A minibinder for glutamyl-tRNA amidotransferase

The target was a glutamyl-tRNA amidotransferase from the Terrabacteria group, possibly a single domain of the protein.

Target sequence: MEYQQLQDEIKAAMKARDNHRRDILRQVHTELKAIEVNERREVTEADVDAMLKRVIKQTKETLDGSIKAGNNQERTDTLTEQVAILEGYLPKQVEGEELIALIDAVLADTGAATKKDMGRVMGELTKRTGGNFDKAAAAKELGSKLS

Starting sequence of the 84-residue minibinder: SRYARRQYRRYGRRAERVYRRHLRAGGSVDESEPLSEPANELIDAIYDPDFDKVESLIDTHLGNFTGQDLKQVVESFRLMEDLQ

In silico complex, binder last:
């Protein structure tokens, strides 16, 4: 996601009165602005994506605390929505059935058969997806398929 | 720009003073209330900046804005100042 695109999304959320989207995107922008000012460099698309991931993690931790407290469902619903909003701006991760199909294709193409091939298969998955796949799920699936 | 940031701050402070006066007088803010047409026009002029239009709309309408109008106008000025 480009930095200007983030700024445009905040303006659009403000005009639409989409307060939950505006608030969480402003939080991301505030952190990125601090980088721009302190490091005196342009904010890159990689910086925006990394900050989205960081704020997702922080927001999920807050959401978990709200669920455990169990005393404010409106707050829990807001945090749930905000996690989903942020995740929607990230590149689609290869996971679930799509990941299983990709693993099967990689195994067929490479001839990988044993657990000593794990690194080679993970390297090929990284190459084909740009690293954007559920690595834990892939390791688990490969562990069951490689002898 | 520094000029744009100064204008957003200048007009934002005017709007904020009126909003704070409204709150101190016991005025309400009904977040479900639709914005008035002049408030919508002012917000558009804030985002696609036209500072002559901002000044005109403030001079004409600021005293007649509802609490919700004032809240949204103040927040729009703050946002655009922060984005500069």
């Amino acid at each position: 996601m480009e930095y200007q695109q983030l700024q445009d999304e905040i303006k659009a959320a403000m005009k639409a009165r989409d307060n939950h989207r505006r608030d969480i995107l402003r939080q991301v922008h505030t952190e990125l602005k601090a980088i721009e000012v302190n490091e005196r460099r342009e904010v890159t698309e990689a910086d925006v994506d990394a900050m989205l991931k960081r704020v997702i993690k922080q927001t999920k931790e807050t959401l978990d605390g709200s669920i455990k407290a169990g005393n404010n469902q409106e707050r829990t619903d807001t945090l749930t929505e905000q996690v989903a909003i942020l995740e929607g701006y990230l590149p689609k991760q290869v996971e679930g059935e799509e990941l299983i199909a990709l693993i099967d294709a990689v195994l067929a193409d490479t001839g990988a058969a044993t657990k000593k091939d794990m690194g080679r298969v993970m390297g090929e998955l990284t190459k084909r997806t740009g690293g954007n796949f559920d690595k834990a799920a892939a390791a688990k699936e490969l562990g069951s398929k490689l002898s | 720009s520094r000029y744009a940031r100064r204008q957003y701050r200048r007009y934002g402070r005017r709007a904020e003073r009126v909003y704070r006066r409204h709150l101190r007088a016991g005025g309400s803010v009904d977040e479900s209330e639709p914005l008035s047409e002049p408030a919508n026009e002012l917000i558009d002029a804030i985002y696609d900046p036209d500072f002559d239009k901002v000044e005109s709309l403030i001079d004409t309408h600021l005293g007649n804005f509802t609490g919700q109008d004032l809240k949204q106008v103040v927040e729009s000025f703050r946002l655009m100042e922060d984005l500069q």

The site on the target was largely helical. It combined the nonpolar side chains of Ile10 and Met14 with His29 and the basic residues Lys11, Lys15 and Arg26, while a loop supplied Arg17.

From the binder's fourth helix, Glu75, Leu79, Met80 and Leu83 lay against this surface, and Asp82 formed a salt bridge with target Arg26. The second helix contributed Asp44 and Tyr47, and the backbone of loop residues Glu31 and Glu33 hydrogen-bonded to target Arg17. Each candidate was made from, and compared with, the best design so far, called the reference. All structures and binding effects came from computation rather than experiment.

The first candidate, L79W, ranked worse than the starting design. Binder Leu79 had rested against target Ile10, Met14 and Arg26, and with tryptophan there the complex could not be modelled reliably. The indole ring may have been too bulky for that space.

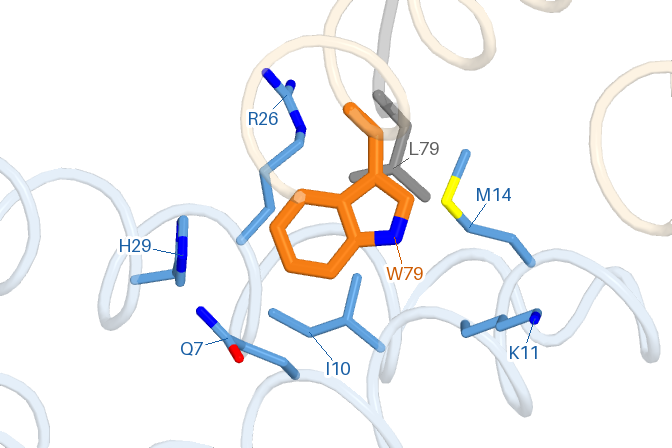
L79W is shown with the old side chain in gray, the new one in orange and target residues, including Ile10, Met14 and Arg26, in blue. Here and below, any dashes link polar atoms that lie close in one sampled model; the description keeps to bonds found in a majority of the models.

E75Y was predicted to be harmful. The binder's glutamate had lain against target Met14, whereas the tyrosine variant had no dependable placement, leaving no new contacts to explain the result.

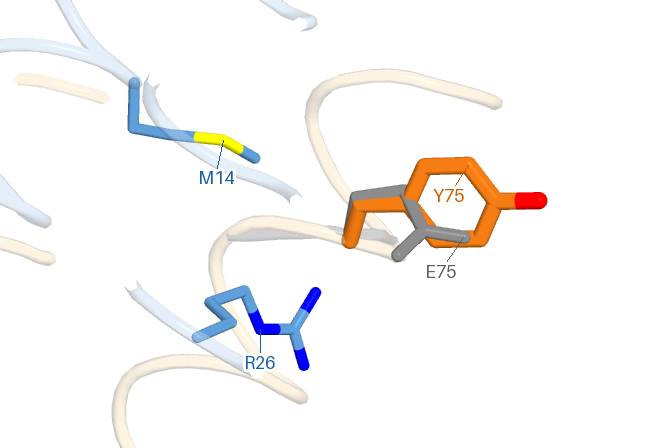
The E75Y variant is laid onto the earlier design's pose, beside target Met14 and Arg26.

With L83H, the modelled interaction got weaker. Leu83, near the binder's C-terminus, had packed against target His29. A more polar ring may have been a poor substitute, although the variant's binding geometry was uncertain.

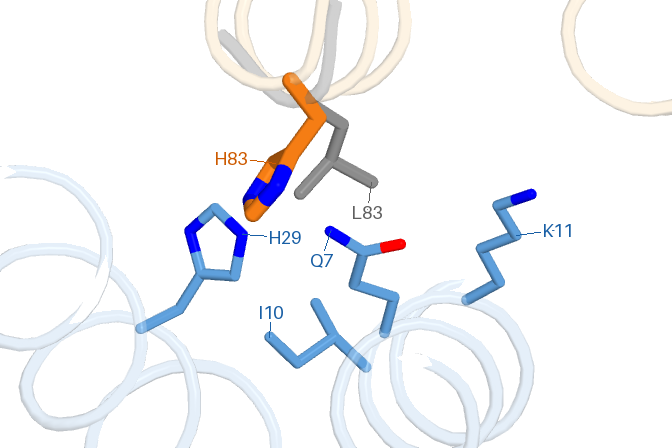
The L83H variant is overlaid on the earlier pose, with target Gln7, Ile10, Lys11 and His29.

The loop mutation L35W was predicted to be harmless but no improvement, and it was not kept. Binder Leu35 had only grazed target Arg17, while tryptophan lay against both Lys15 and Arg17. Added contact alone was evidently not enough.

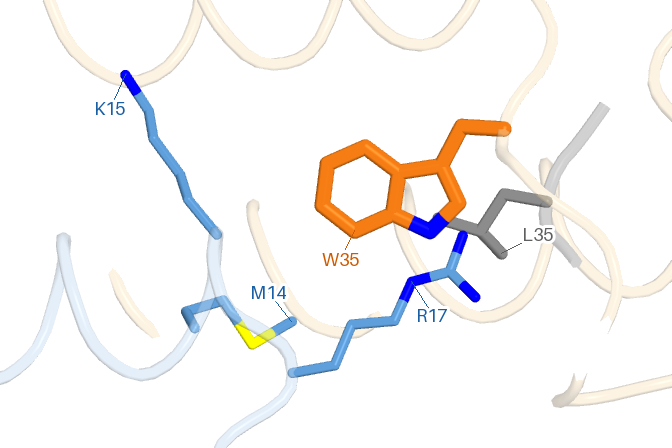
L35W is shown near target Met14, Lys15 and Arg17.

L83T was computed to be unfavorable. Leucine's contact with target His29 gave way to a complex with no clear arrangement. Threonine is shorter and partly polar, and perhaps could not cover the same surface.

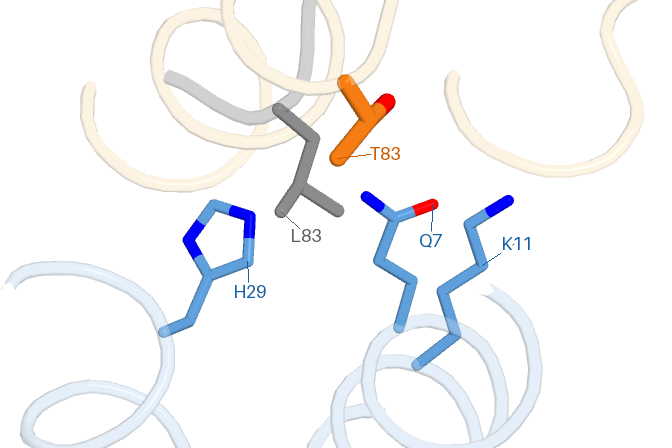
L83T is shown with target Gln7, Lys11 and His29.

The L83S candidate was also expected to be a weaker binder, and it could not be positioned with confidence. Serine offers even less nonpolar surface to target His29. Together, the histidine, threonine and serine results suggested that binder position 83 needed a sizeable aliphatic side chain.

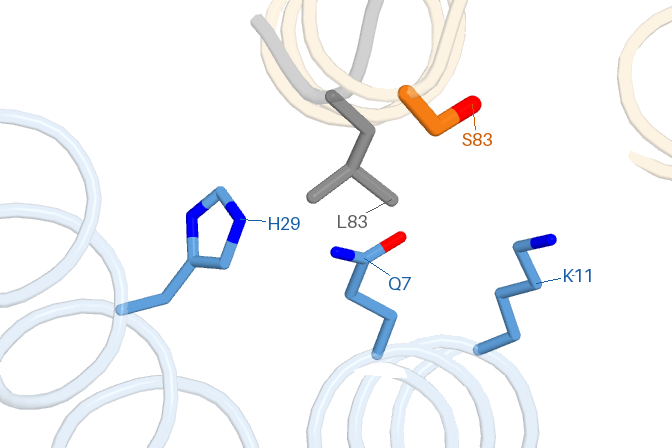
L83S appears beside target Gln7, Lys11 and His29.

L79E ranked worse. Glutamate might in principle have paired with target Arg26, but no trustworthy complex emerged. Putting a charge where leucine had met target Ile10 and Met14 probably carried a cost in lost hydration.

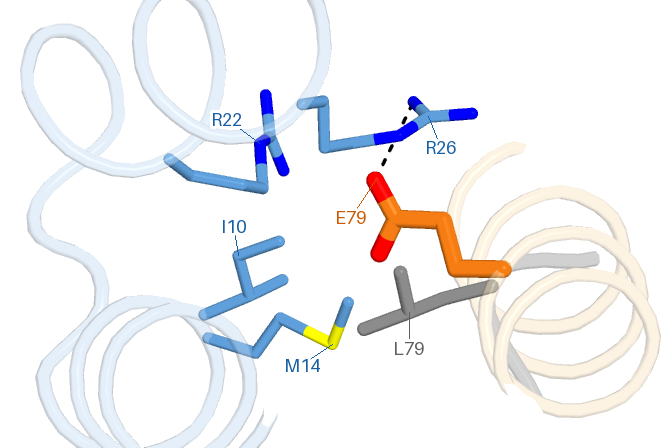
L79E is shown among target Ile10, Met14, Arg22 and Arg26.

L79P was predicted to be harmful, so the starting design remained the reference. Leucine's packing against target Ile10, Met14 and Arg26 was replaced by an uncertain fit. Proline lacks a backbone amide hydrogen and may have distorted the binder's fourth helix.

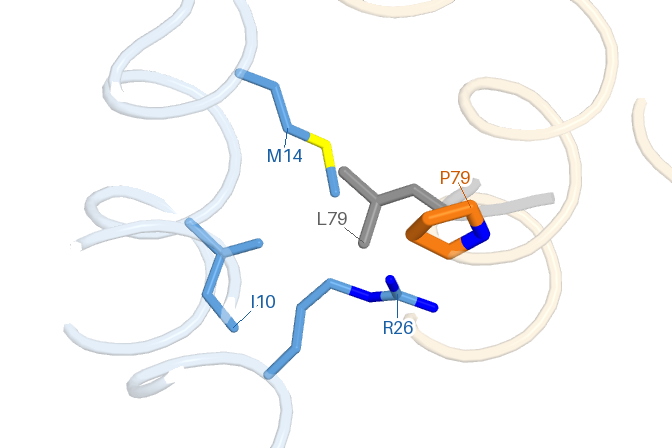
L79P is shown with target Ile10, Met14 and Arg26.

With D82E, the modelled interaction got stronger, and this candidate became the reference. Glutamate kept the salt bridge that aspartate had made with target Arg26. Elsewhere, binder Leu79 gained contact with target Lys11, and binder Leu83 with target Gln7. The extra methylene may have let the helix settle more closely while preserving the charge pair.

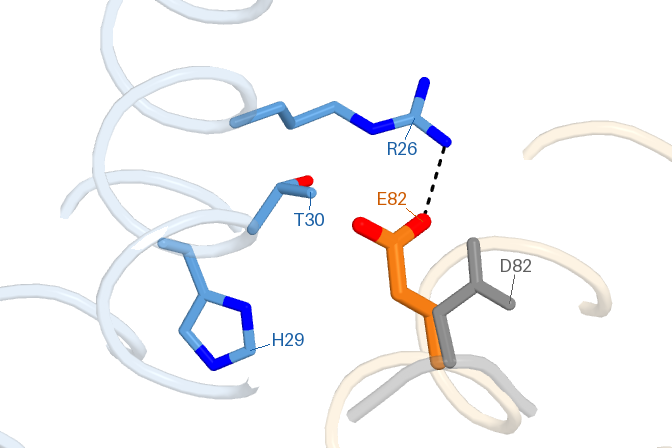
D82E is shown beside target Arg26, His29 and Thr30.

Y47V, in the binder's second helix, ranked far better and was carried forward with D82E. Tyrosine in the reference touched target Lys11, Met14 and Lys15, and valine touched the same residues. The differences lay nearby: binder Asn40 now hydrogen-bonded to target Arg17 through both backbone and side chain, and binder Ile43 packed against that arginine. Binder Asp44 lost its salt bridge with target Lys15, and Leu79 its contact with target Lys11. Plausibly, the smaller side chain allowed the second helix to shift toward Arg17, a gain that outweighed these losses.

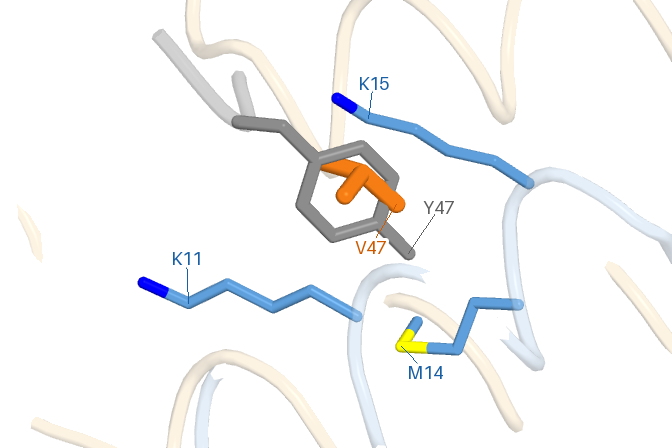
Y47V is shown with target Lys11, Met14 and Lys15.

L79M was computed to be about neutral and was not retained. Leucine by then met target Ile10, Met14, Arg22 and Arg26, and methionine kept all but Ile10. Binder Glu82 gained packing against target His29 and Thr30 and a hydrogen bond to Thr30, which may have offset the loss.

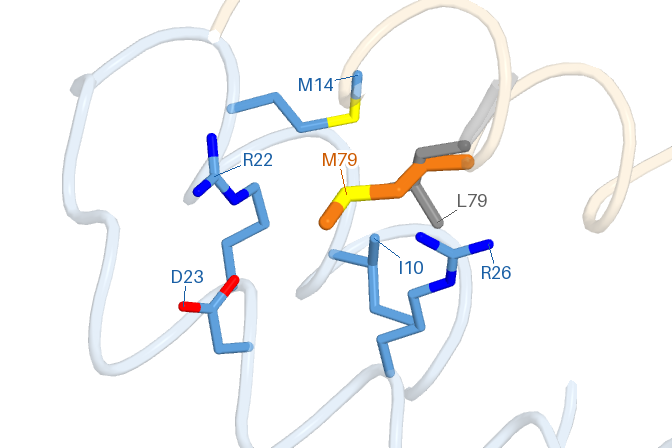
L79M appears among target Ile10, Met14, Arg22, Asp23 and Arg26.

D52A ranked about the same, leaving the reference unchanged. Neither aspartate nor alanine at this position in the binder's third helix made lasting contact with the target, which probably explained the indifference.

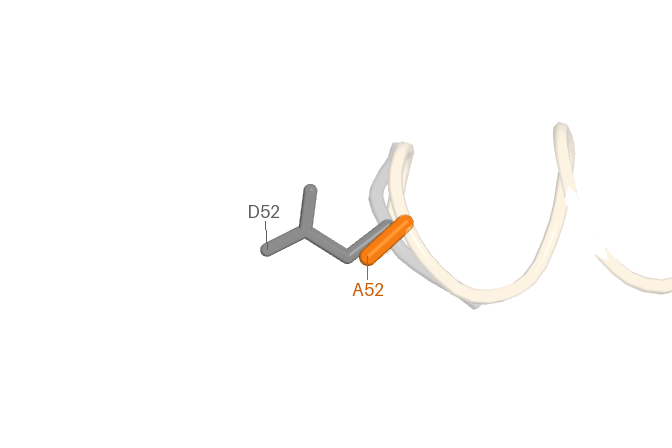
D52A is shown with no target residue close enough to be drawn.

E75W was predicted to be harmless, though without benefit, and was set aside. In this reference, binder Glu75 formed a salt bridge with target Arg26, and tryptophan lay against that arginine instead, perhaps an even trade. Since tyrosine had ranked worse in the starting design, tolerance of an aromatic ring here may have depended on the ring or on the surrounding interface.

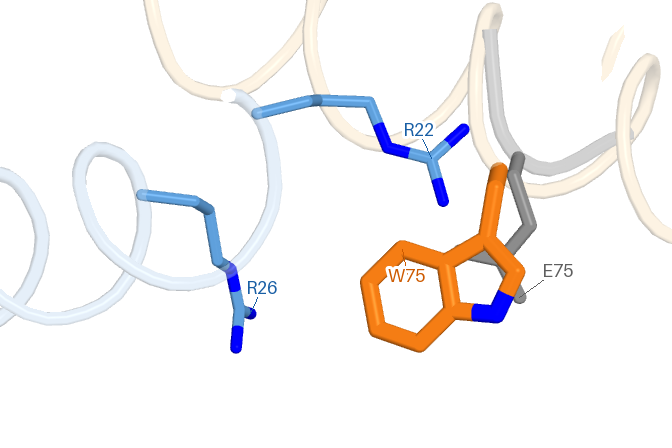
E75W is shown beside target Arg22 and Arg26.

The modelled interaction was essentially unchanged by D48E, which was not adopted. Asp48, in a binder loop, had paired with target Lys15, while glutamate found no steady partner. That salt bridge apparently contributed little, as is common for ion pairs exposed to water.

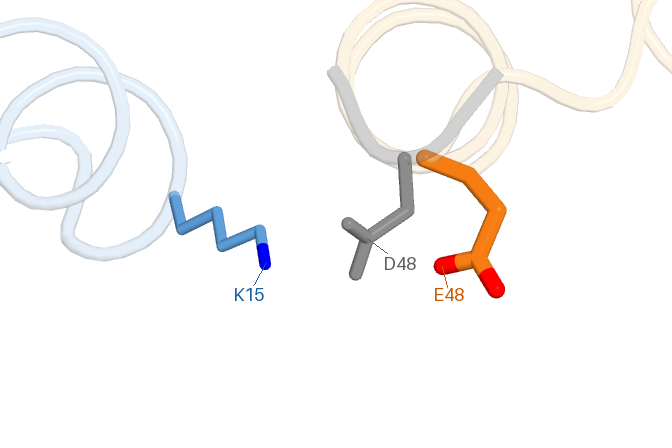
D48E is shown with target Lys15.

L79T was predicted to be helpful and joined the reference. Threonine gave up leucine's contacts with target Ile10 and Arg22, stayed against Met14 and Arg26, and added a hydrogen bond to Arg26. Binder Gln72 also gained a hydrogen bond to target Asn19. A small, uncharged residue bearing both a methyl and a hydroxyl seemed to suit this border between nonpolar and charged surface.

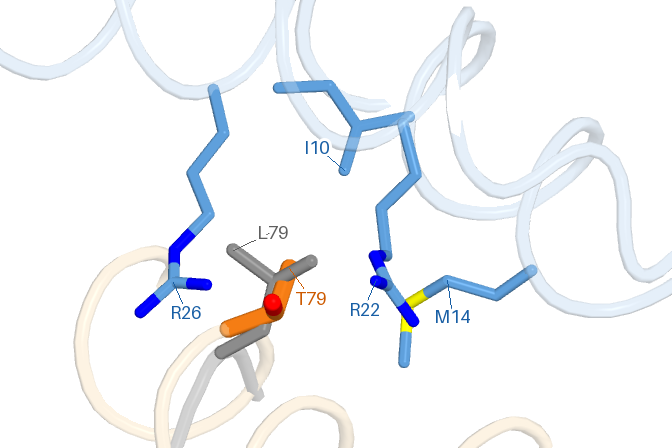
L79T is shown among target Ile10, Met14, Arg22 and Arg26.

L35R was computed to be unfavorable and was dropped. Where leucine had only brushed target Arg17, the new arginine packed against it and hydrogen-bonded to the backbone of target Met14, but it also brought like charges together. Target Arg17 lost its hydrogen bond to the backbone of binder Asn40, its packing with Ile43 and a salt bridge with Asp44. Repulsion seemed a likelier cause than bulk, since tryptophan had been tolerated here, albeit in the starting design.

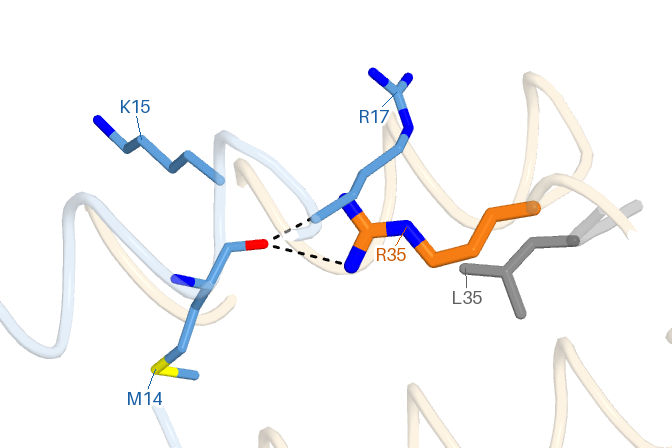
L35R appears near target Met14, Lys15 and Arg17.

Q72S ranked about level with the reference and was not kept. Gln72, in the binder's fourth helix, had hydrogen-bonded to target Asn19 and Arg22, whereas serine made no persistent contact. Those bonds therefore appeared dispensable.

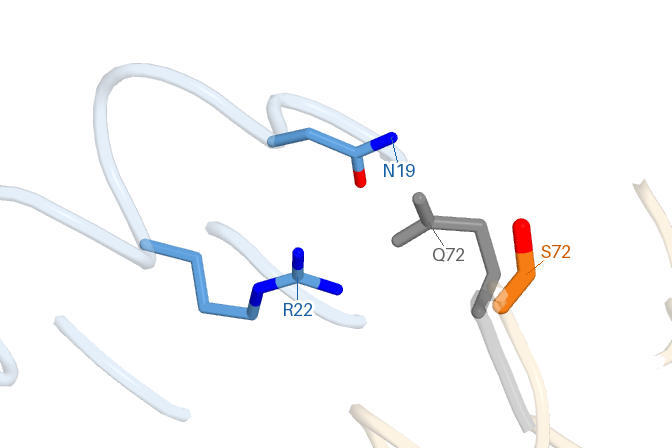
Q72S is shown with target Asn19 and Arg22.

The best design overall combined Y47V, L79T and D82E. It ranked far better than the start, and its interface was predicted with confidence.

Final sequence: SRYARRQYRRYGRRAERVYRRHLRAGGSVDESEPLSEPANELIDAIVDPDFDKVESLIDTHLGNFTGQDLKQVVESFRTMEELQ

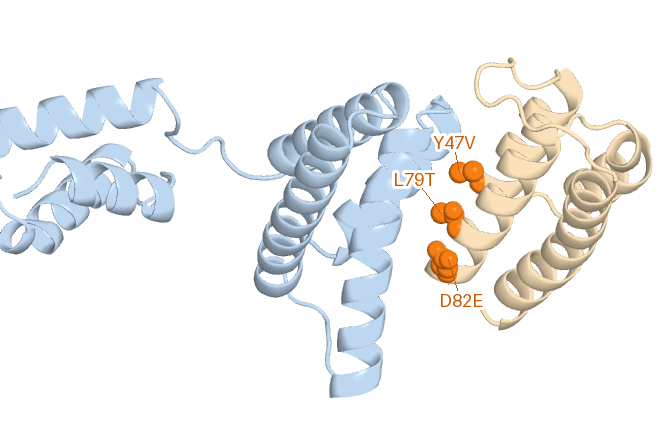
The whole final complex is shown with the target in pale blue, the binder in pale orange and the side chains changed by Y47V, L79T and D82E as orange spheres.

Taken together, the predictions favored a binder that engaged this target through its second and fourth helices. On the second, they preferred compact, nonpolar valine to tyrosine at position 47, against target Lys11, Met14 and Lys15, with binder Asn40, Ile43 and Asp44 gathered around target Arg17. On the fourth, they favored threonine at 79 and glutamate at 82, which joined Glu75 around target Arg26. Nonpolar side chains completed the surface, with binder Met80 against target Lys11 and Met14, and binder Leu83 against target Gln7, Ile10, Lys11 and His29.

Binder positions 48, 52 and 72 tolerated the mutations tried. The predictions disfavored tryptophan, glutamate or proline at 79, small or polar replacements for Leu83 and tyrosine at 75, all tested in the starting design, as well as a positive charge at 35, beside target Arg17.